# A minibinder against a Flavobacteriales arsenate reductase

A leucine projected from a surface loop of the target, a thioredoxin-coupled arsenate reductase from unclassified Flavobacteriales, and a 63-residue minibinder gathered side chains around it. All structures and binding effects described here were computed, not measured.

Target sequence: MKKIIFLCTGNSCRSQMAEGFARSILSNEISIIDSAGVKAEGVNPIAVKVMSEIGIDISRQESTEISSVDFNQFDLVVTVCDNAQRTCPIILNKKIIHKNIYDPALAKGNINNQLEIYRSVRNQIECFVKEILKNYLSLCQEIN

Starting binder: QDPNILIINGKDYRILKGSERDLGKYRMFDVEDEDGKFFRILAPRKMTNEQIRKEQSLDYEEV

This is the structural model for those sequences.
Amino acid sequence: MKKIIFLCTGNSCRSQMAEGFARSILSNEISIIDSAGVKAEGVNPIAVKVMSEIGIDISRQESTEISSVDFNQFDLVVTVCDNAQRTCPIILNKKIIHKNIYDPALAKGNINNQLEIYRSVRNQIECFVKEILKNYLSLCQEIN
Amino acid sequence: QDPNILIINGKDYRILKGSERDLGKYRMFDVEDEDGKFFRILAPRKMTNEQIRKEQSLDYEEV
């Protein structure tokens, strides 16, 4: 069983979406999937809405601060912070895979503009998560 | 023997003054590598700078 954690700044949008995609793709028997943020800002309602548009329910996922996470439990740490924010850490002696993804919570404008930005981020995260899971599973094929 | 320099994987990282944050069981701080790139590091609170220098690795890939 492999254990993966997704990190972003607030654990409200990007890492919640990533957790949602990973859970929808992987069996619980094969993997343990979690997410956290440098802050725990609660699951963002717009993120819930755009994920529900593609049939993934993240509304019951928890928002968790990295200070409460035991990183020794995880084999892989995946970070999706915006590089301009400089918020996601490298955890010593852990494998970190990072994708620079804009923080959609910073979006301004009307609700339609915000939805478009959240959908764009959602789509980027979907592609990234699929890539990570493909490569991660490939690395673990030698373990029964 | 500069106390603000960490050596990780044989590379020098300069701790940015004033960047350290206490996260209970972790310490989090910013560093600059030899090429001028900035990184944020999360380390166990109990791990000293000397221990970081001796046995620690950064295994980081940006895609």

That leucine was Leu92. The binder's fifth strand paired with the target backbone at Ile90 and Leu92, and its sixth at Ile96 and His98. Each round made substitutions in the best binder so far, the parent.

## Round 1: Tyr26→Lys

Tyr26, on the binder's fourth strand, rested against target Phe71 and hydrogen-bonded to the backbone of Val69 and Phe71. The predicted effect of Tyr26→Lys on binding was severely detrimental. No reliable pose emerged, perhaps because a flexible, charged chain could not replace the ring and its hydroxyl.

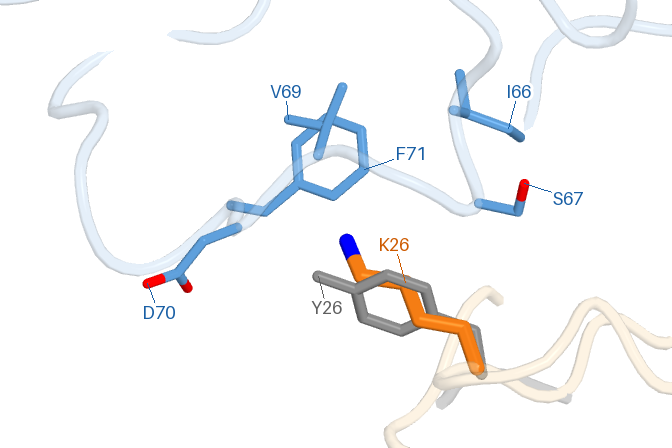
Tyr26→Lys on the parent's pose, with the old side chain gray, the new orange, and target residues, including Val69 and Phe71, blue. The close-ups each come from a single predicted structure, whose polar contacts are dashed; some don't hold up in repeat predictions, and the text doesn't count them.

## Round 2: Ile8→Thr, Arg40→Lys, Glu62→Asp

Binder Ile8 grazed target Leu92, Arg40 engaged Arg86, Thr87 and Pro89, and Glu62 hydrogen-bonded to Asn83 and lay against His98. The model indicated essentially unaltered binding. Thr8 lost contact and Asp62 scarcely reached its partners, but Lys40 kept target Pro89 and the backbone bond to Ile90. New packing elsewhere may have compensated. The parent stayed.

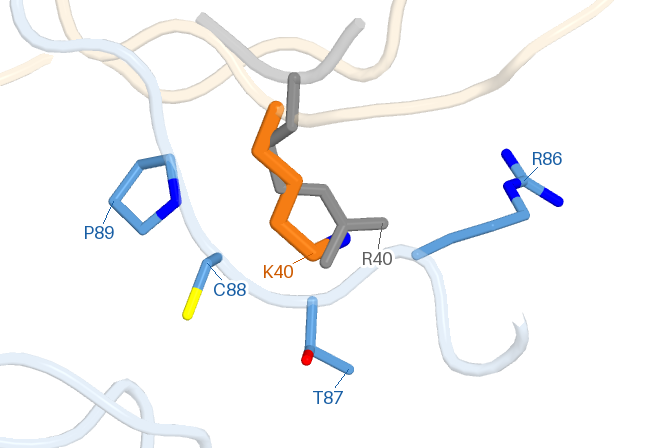
Arg40→Lys beside target Arg86, Thr87 and Pro89.

## Round 3: Lys25→Pro, Phe39→Tyr, Glu55→Gln

The binder's loop residue Lys25 skimmed target Ser67 through Asp70, Phe39 covered Ile90, and helical Glu55 brushed Asn93. Per the model, these substitutions probably left recognition intact. Pro25 grazed only target Ser67, Tyr39 still covered Ile90, and Gln55 hydrogen-bonded to Asn93. None was carried forward.

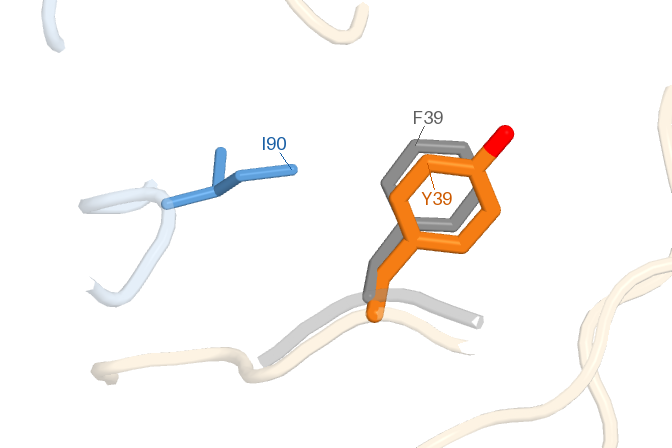
Phe39→Tyr beside target Ile90.

## Round 4: Leu42→Phe

Leu42, on the binder's fifth strand, nestled among target Phe71, Pro89 and Ile91. The computed outcome of Leu42→Phe for engagement was little change. The larger ring reached target Val38 and Ile66 but left Phe71, apparently an even trade of nonpolar contacts. Leucine was retained.

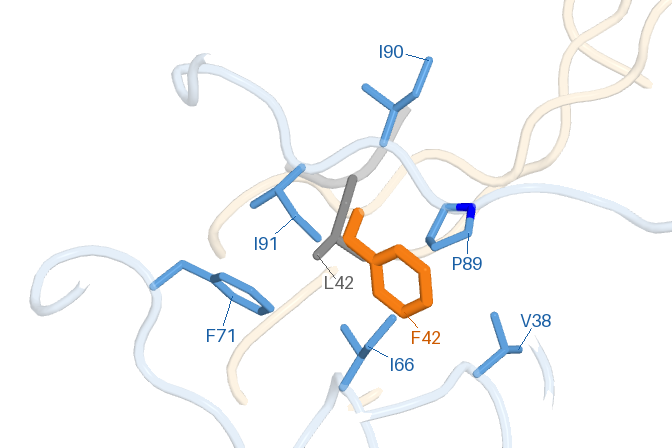
Leu42→Phe among target Val38, Ile66, Phe71, Pro89 and Ile91.

## Round 5: Phe39→Leu, Leu58→Phe, Glu62→Asp

Binder Phe39 touched target Ile90, loop residue Leu58 touched Leu92, and Glu62 met Asn83 and His98. With these substitutions in place, predicted binding stayed about level. Leu39 kept its contact and Phe58 spanned target Ile90 and Leu92, possibly offsetting the shorter reach of Asp62. The parent remained.

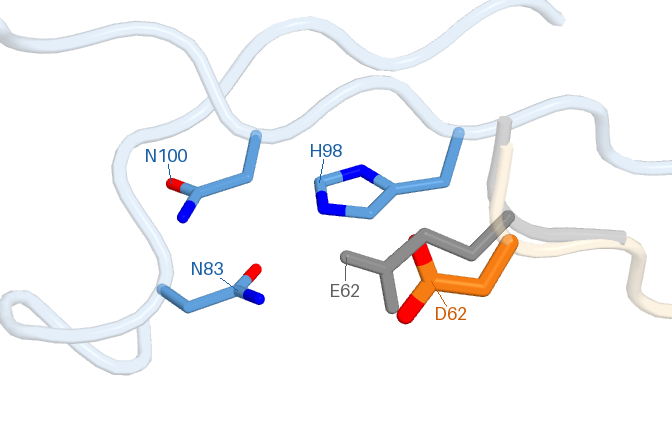
Glu62→Asp near target Asn83 and His98.

## Round 6: Ala43→Leu

Ala43, on the binder's fifth strand, offered target Leu92 a methyl group. Ala43→Leu rendered the binder more potent in predicted binding, and this variant became the parent. Leu43 kept the contact, while binder Ile8 and Met47 replaced Ile41 and Ile52 around Leu92. The larger side chain probably made a snugger hydrophobic socket.

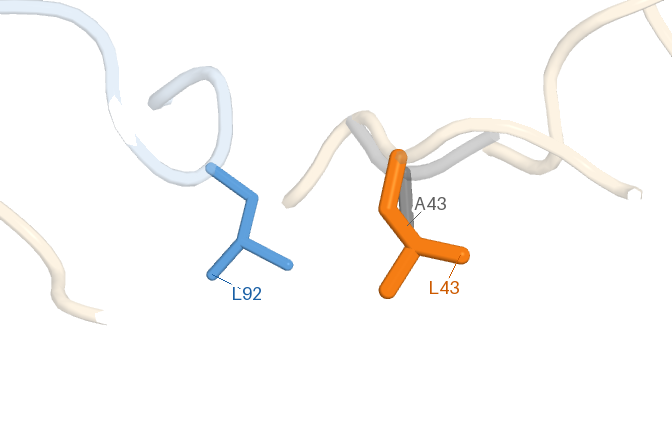
Ala43→Leu beside target Leu92.

## Round 7: Phe39→Glu

On the same binder strand, Phe39 lay against target Ile90. The modelled effect of Phe39→Glu on binding was detrimental. Glu39 still touched Ile90, but binder Tyr26 and Leu42 lost hydrogen bonds to the backbone of target Val69 and Leu92, respectively. Placing a carboxylate against nonpolar surface was probably costly.

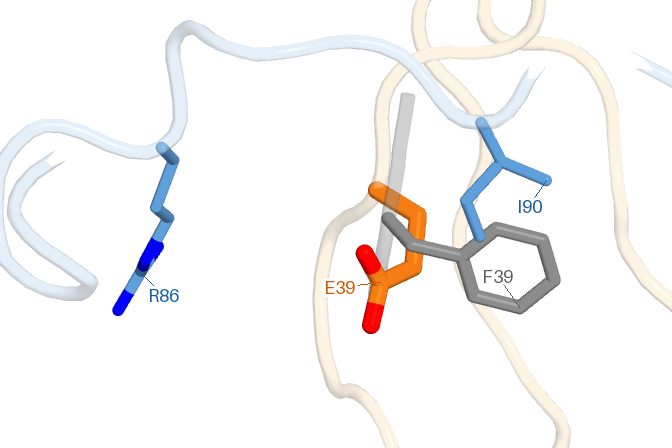
Phe39→Glu near target Arg86 and Ile90.

## Round 8: Phe29→Leu, Ser57→Thr, Asp59→Glu

Binder Phe29 had no stable target contact, Ser57 bonded through its backbone to target Asn93, and Asp59 formed a salt bridge with Lys95. The model reported much the same binding. Leu29 stayed clear of the target, Thr57 added a hydrogen bond to Asn93, and Glu59 lost the salt bridge. Gain and loss may have cancelled, and the parent stood.

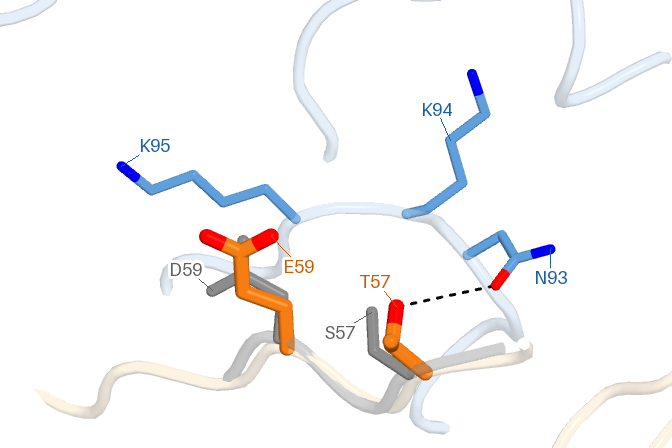
Ser57→Thr and Asp59→Glu alongside target Asn93 and Lys95.

## Round 9: Phe38→Asn, Leu58→Phe, Tyr60→Asn

Binder Phe38 brushed target Arg86, Leu58 contacted Ile90 and Leu92, and Tyr60 lay across Ile90, Ile96 and His98. Per the model, the substitutions probably impaired recognition severely, leaving no dependable pose. Since Phe58 had been tolerated in round 5, the lost aromatic rings were likelier causes, though neither loss was tested alone.

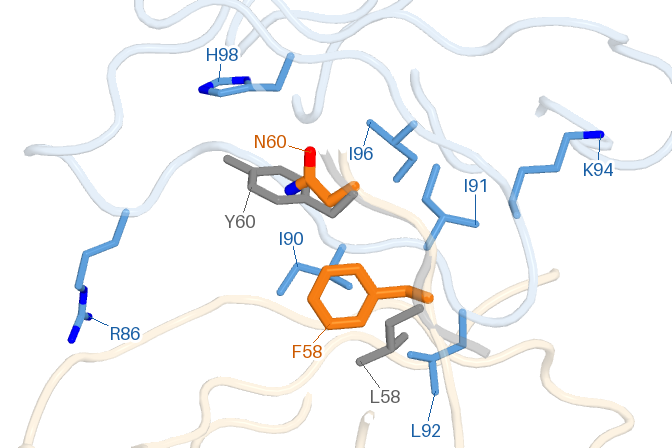
Leu58→Phe and Tyr60→Asn near target Ile90, Leu92, Ile96 and His98.

## Round 10: Arg40→Val, Leu43→Asn, Met47→Tyr

Binder Arg40 engaged target Thr87, Pro89 and Ile90, while Leu43 and Met47 leaned on Leu92. The predicted outcome for engagement was a large loss. Val40 now met target Leu92, Asn43 made only glancing contacts, and Tyr47 hydrogen-bonded to Asn93. Binder Phe39 took over the backbone pairing with Ile90, suggesting that the substitutions together had shifted the strand's register.

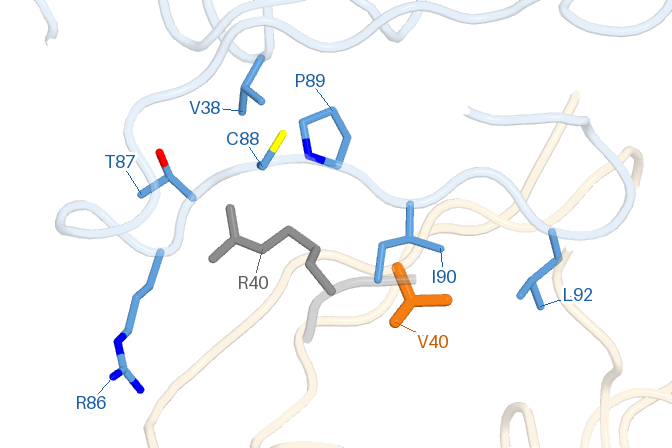
Arg40→Val with target Thr87, Pro89, Ile90 and Leu92.

## Round 11: Glu62→Asp

Glu62, on the binder's sixth strand, hydrogen-bonded to target Asn83 and rested on His98. With Glu62→Asp alone in place, computed binding fell. Asp62 lost Asn83 and only grazed His98, presumably for want of a methylene group. In rounds 2 and 5, companion substitutions or the different parent may have masked this cost.

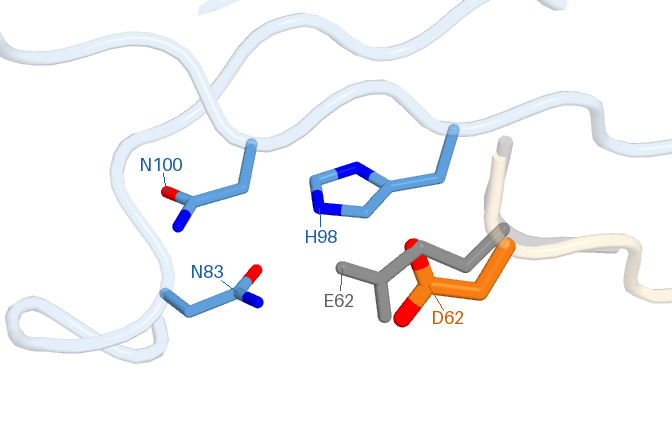
Glu62→Asp with target Asn83, His98 and Asn100.

## Round 12: Tyr26→Ile

Binder Tyr26 still touched target Phe71 and bonded to the backbone there and at Val69. Tyr26→Ile rendered the binder far less potent in modelled binding, and no trustworthy pose was found. Hydrophobicity alone seemed insufficient: isoleucine, like lysine, lacked both the flat ring and the hydroxyl.

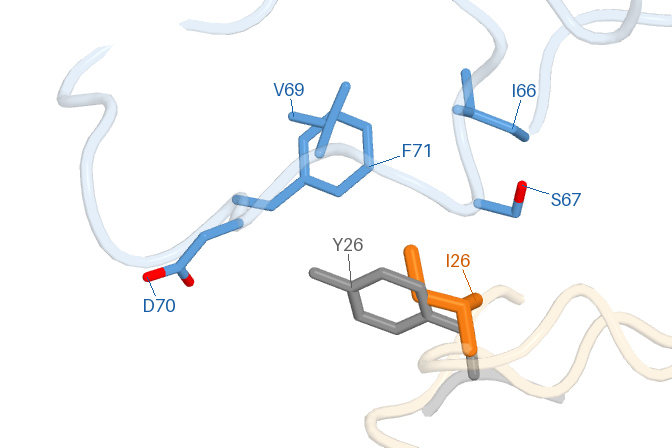
Tyr26→Ile laid onto the parent's pose near target Val69 and Phe71.

## Round 13: Met28→Ser, Leu58→Asn, Tyr60→His

Binder Met28 covered target Pro89, Leu58 covered Ile90 and Leu92, and Tyr60 spanned Ile90, Ile96 and His98. The model returned greatly impaired binding and could not place the binder with confidence. Smaller or more polar side chains probably suited this largely nonpolar surface poorly, but their separate contributions were unresolved.

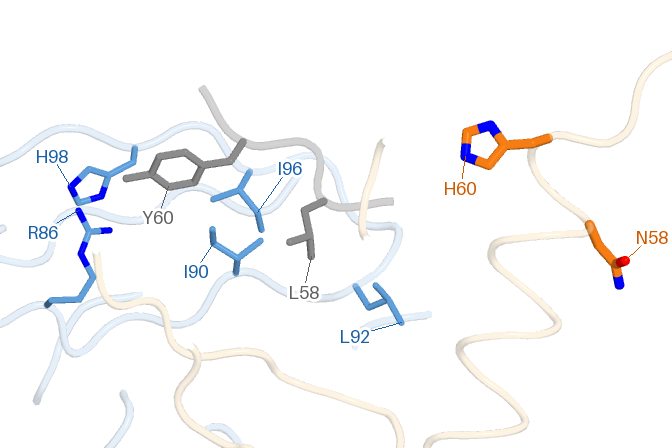
Leu58→Asn and Tyr60→His laid onto the parent's pose near target Ile90, Leu92, Ile96 and His98.

## Round 14: Gln56→Gly, Ser57→Thr, Asp59→Glu

In the binder's loop, Gln56 touched target Leu92 and, like Ser57, hydrogen-bonded to Asn93, while nearby Asp59 paired with target Lys95. Per the model, these substitutions probably enhanced recognition, and all three entered the parent.

Thr57 again added a hydrogen bond and Glu59 again lost the salt bridge. Gly56 made little contact, but binder Pro44 and Ile52 closed onto target Leu92. Comparison with round 8 hinted that glycine let the loop settle, although Phe29→Leu in that round prevented a clean attribution.

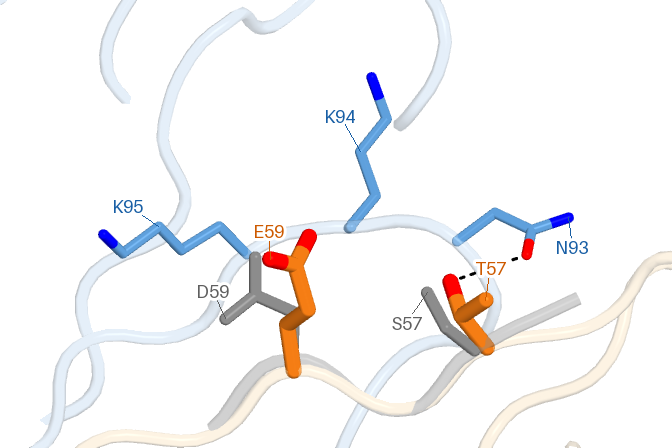
Ser57→Thr and Asp59→Glu beside target Asn93, Lys94 and Lys95.

## Round 15: Phe39→Ala

Binder Phe39 still rested on target Ile90. The predicted effect of Phe39→Ala on binding was roughly neutral, and phenylalanine stayed. Ala39 hardly reached Ile90, suggesting that glutamate's earlier penalty came from its charge more than from removal of the ring.

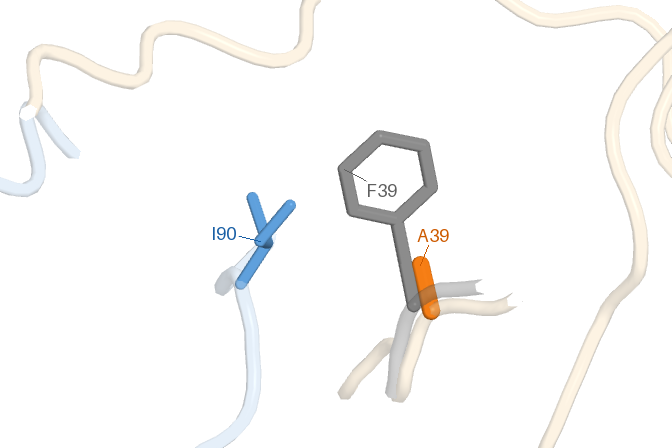
Phe39→Ala beside target Ile90.

## Round 16: Asn9→Asp, Phe29→Leu, Arg53→Gln

Binder Asn9, Phe29 and Arg53, in a loop, a strand and the helix, made no lasting target contact. The computed outcome for engagement was no appreciable change. Their replacements also lay outside the interface, probably explaining the result, and none was kept.

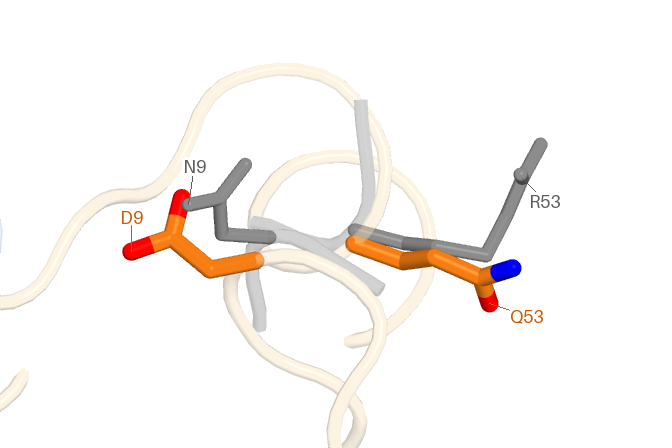
Asn9→Asp and Arg53→Gln, with no target residue close enough to draw.

## The final design and the target's preferences

The best design carried Ala43→Leu, Gln56→Gly, Ser57→Thr and Asp59→Glu. Its predicted binding was far better than that of the starting binder, with a confidently modelled interface.

Final binder: QDPNILIINGKDYRILKGSERDLGKYRMFDVEDEDGKFFRILLPRKMTNEQIRKEGTLEYEEV

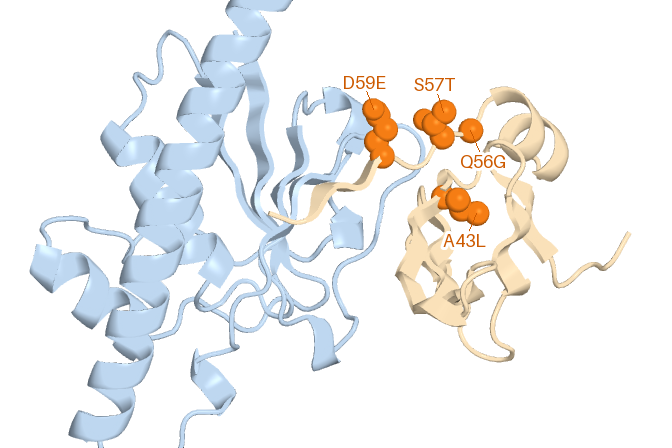
The final complex, with the target pale blue, the binder pale orange and the substituted side chains as orange spheres.

The predictions favored backbone pairing along target Ile90 to His98, with a hydrophobic socket for Leu92 built from binder Leu43, Ile8, Pro44, Met47, Ile52 and Leu58. They preferred tyrosine at binder position 26 for target Phe71, glutamate's reach at 62 for Asn83, and the binder's Gly56, Thr57 and Glu59 as a set. Position 42 accepted leucine or phenylalanine. Support for keeping binder Met28 and Arg40 over target Pro89, and aromatic Tyr60 over Ile90 and Ile96, came only from grouped substitutions.

The predictions argued against replacing binder Tyr26, shortening Glu62, or putting an acid at the otherwise tolerant position 39. Less directly, they also disfavored small polar side chains facing the nonpolar ridge from target Pro89 to Leu92.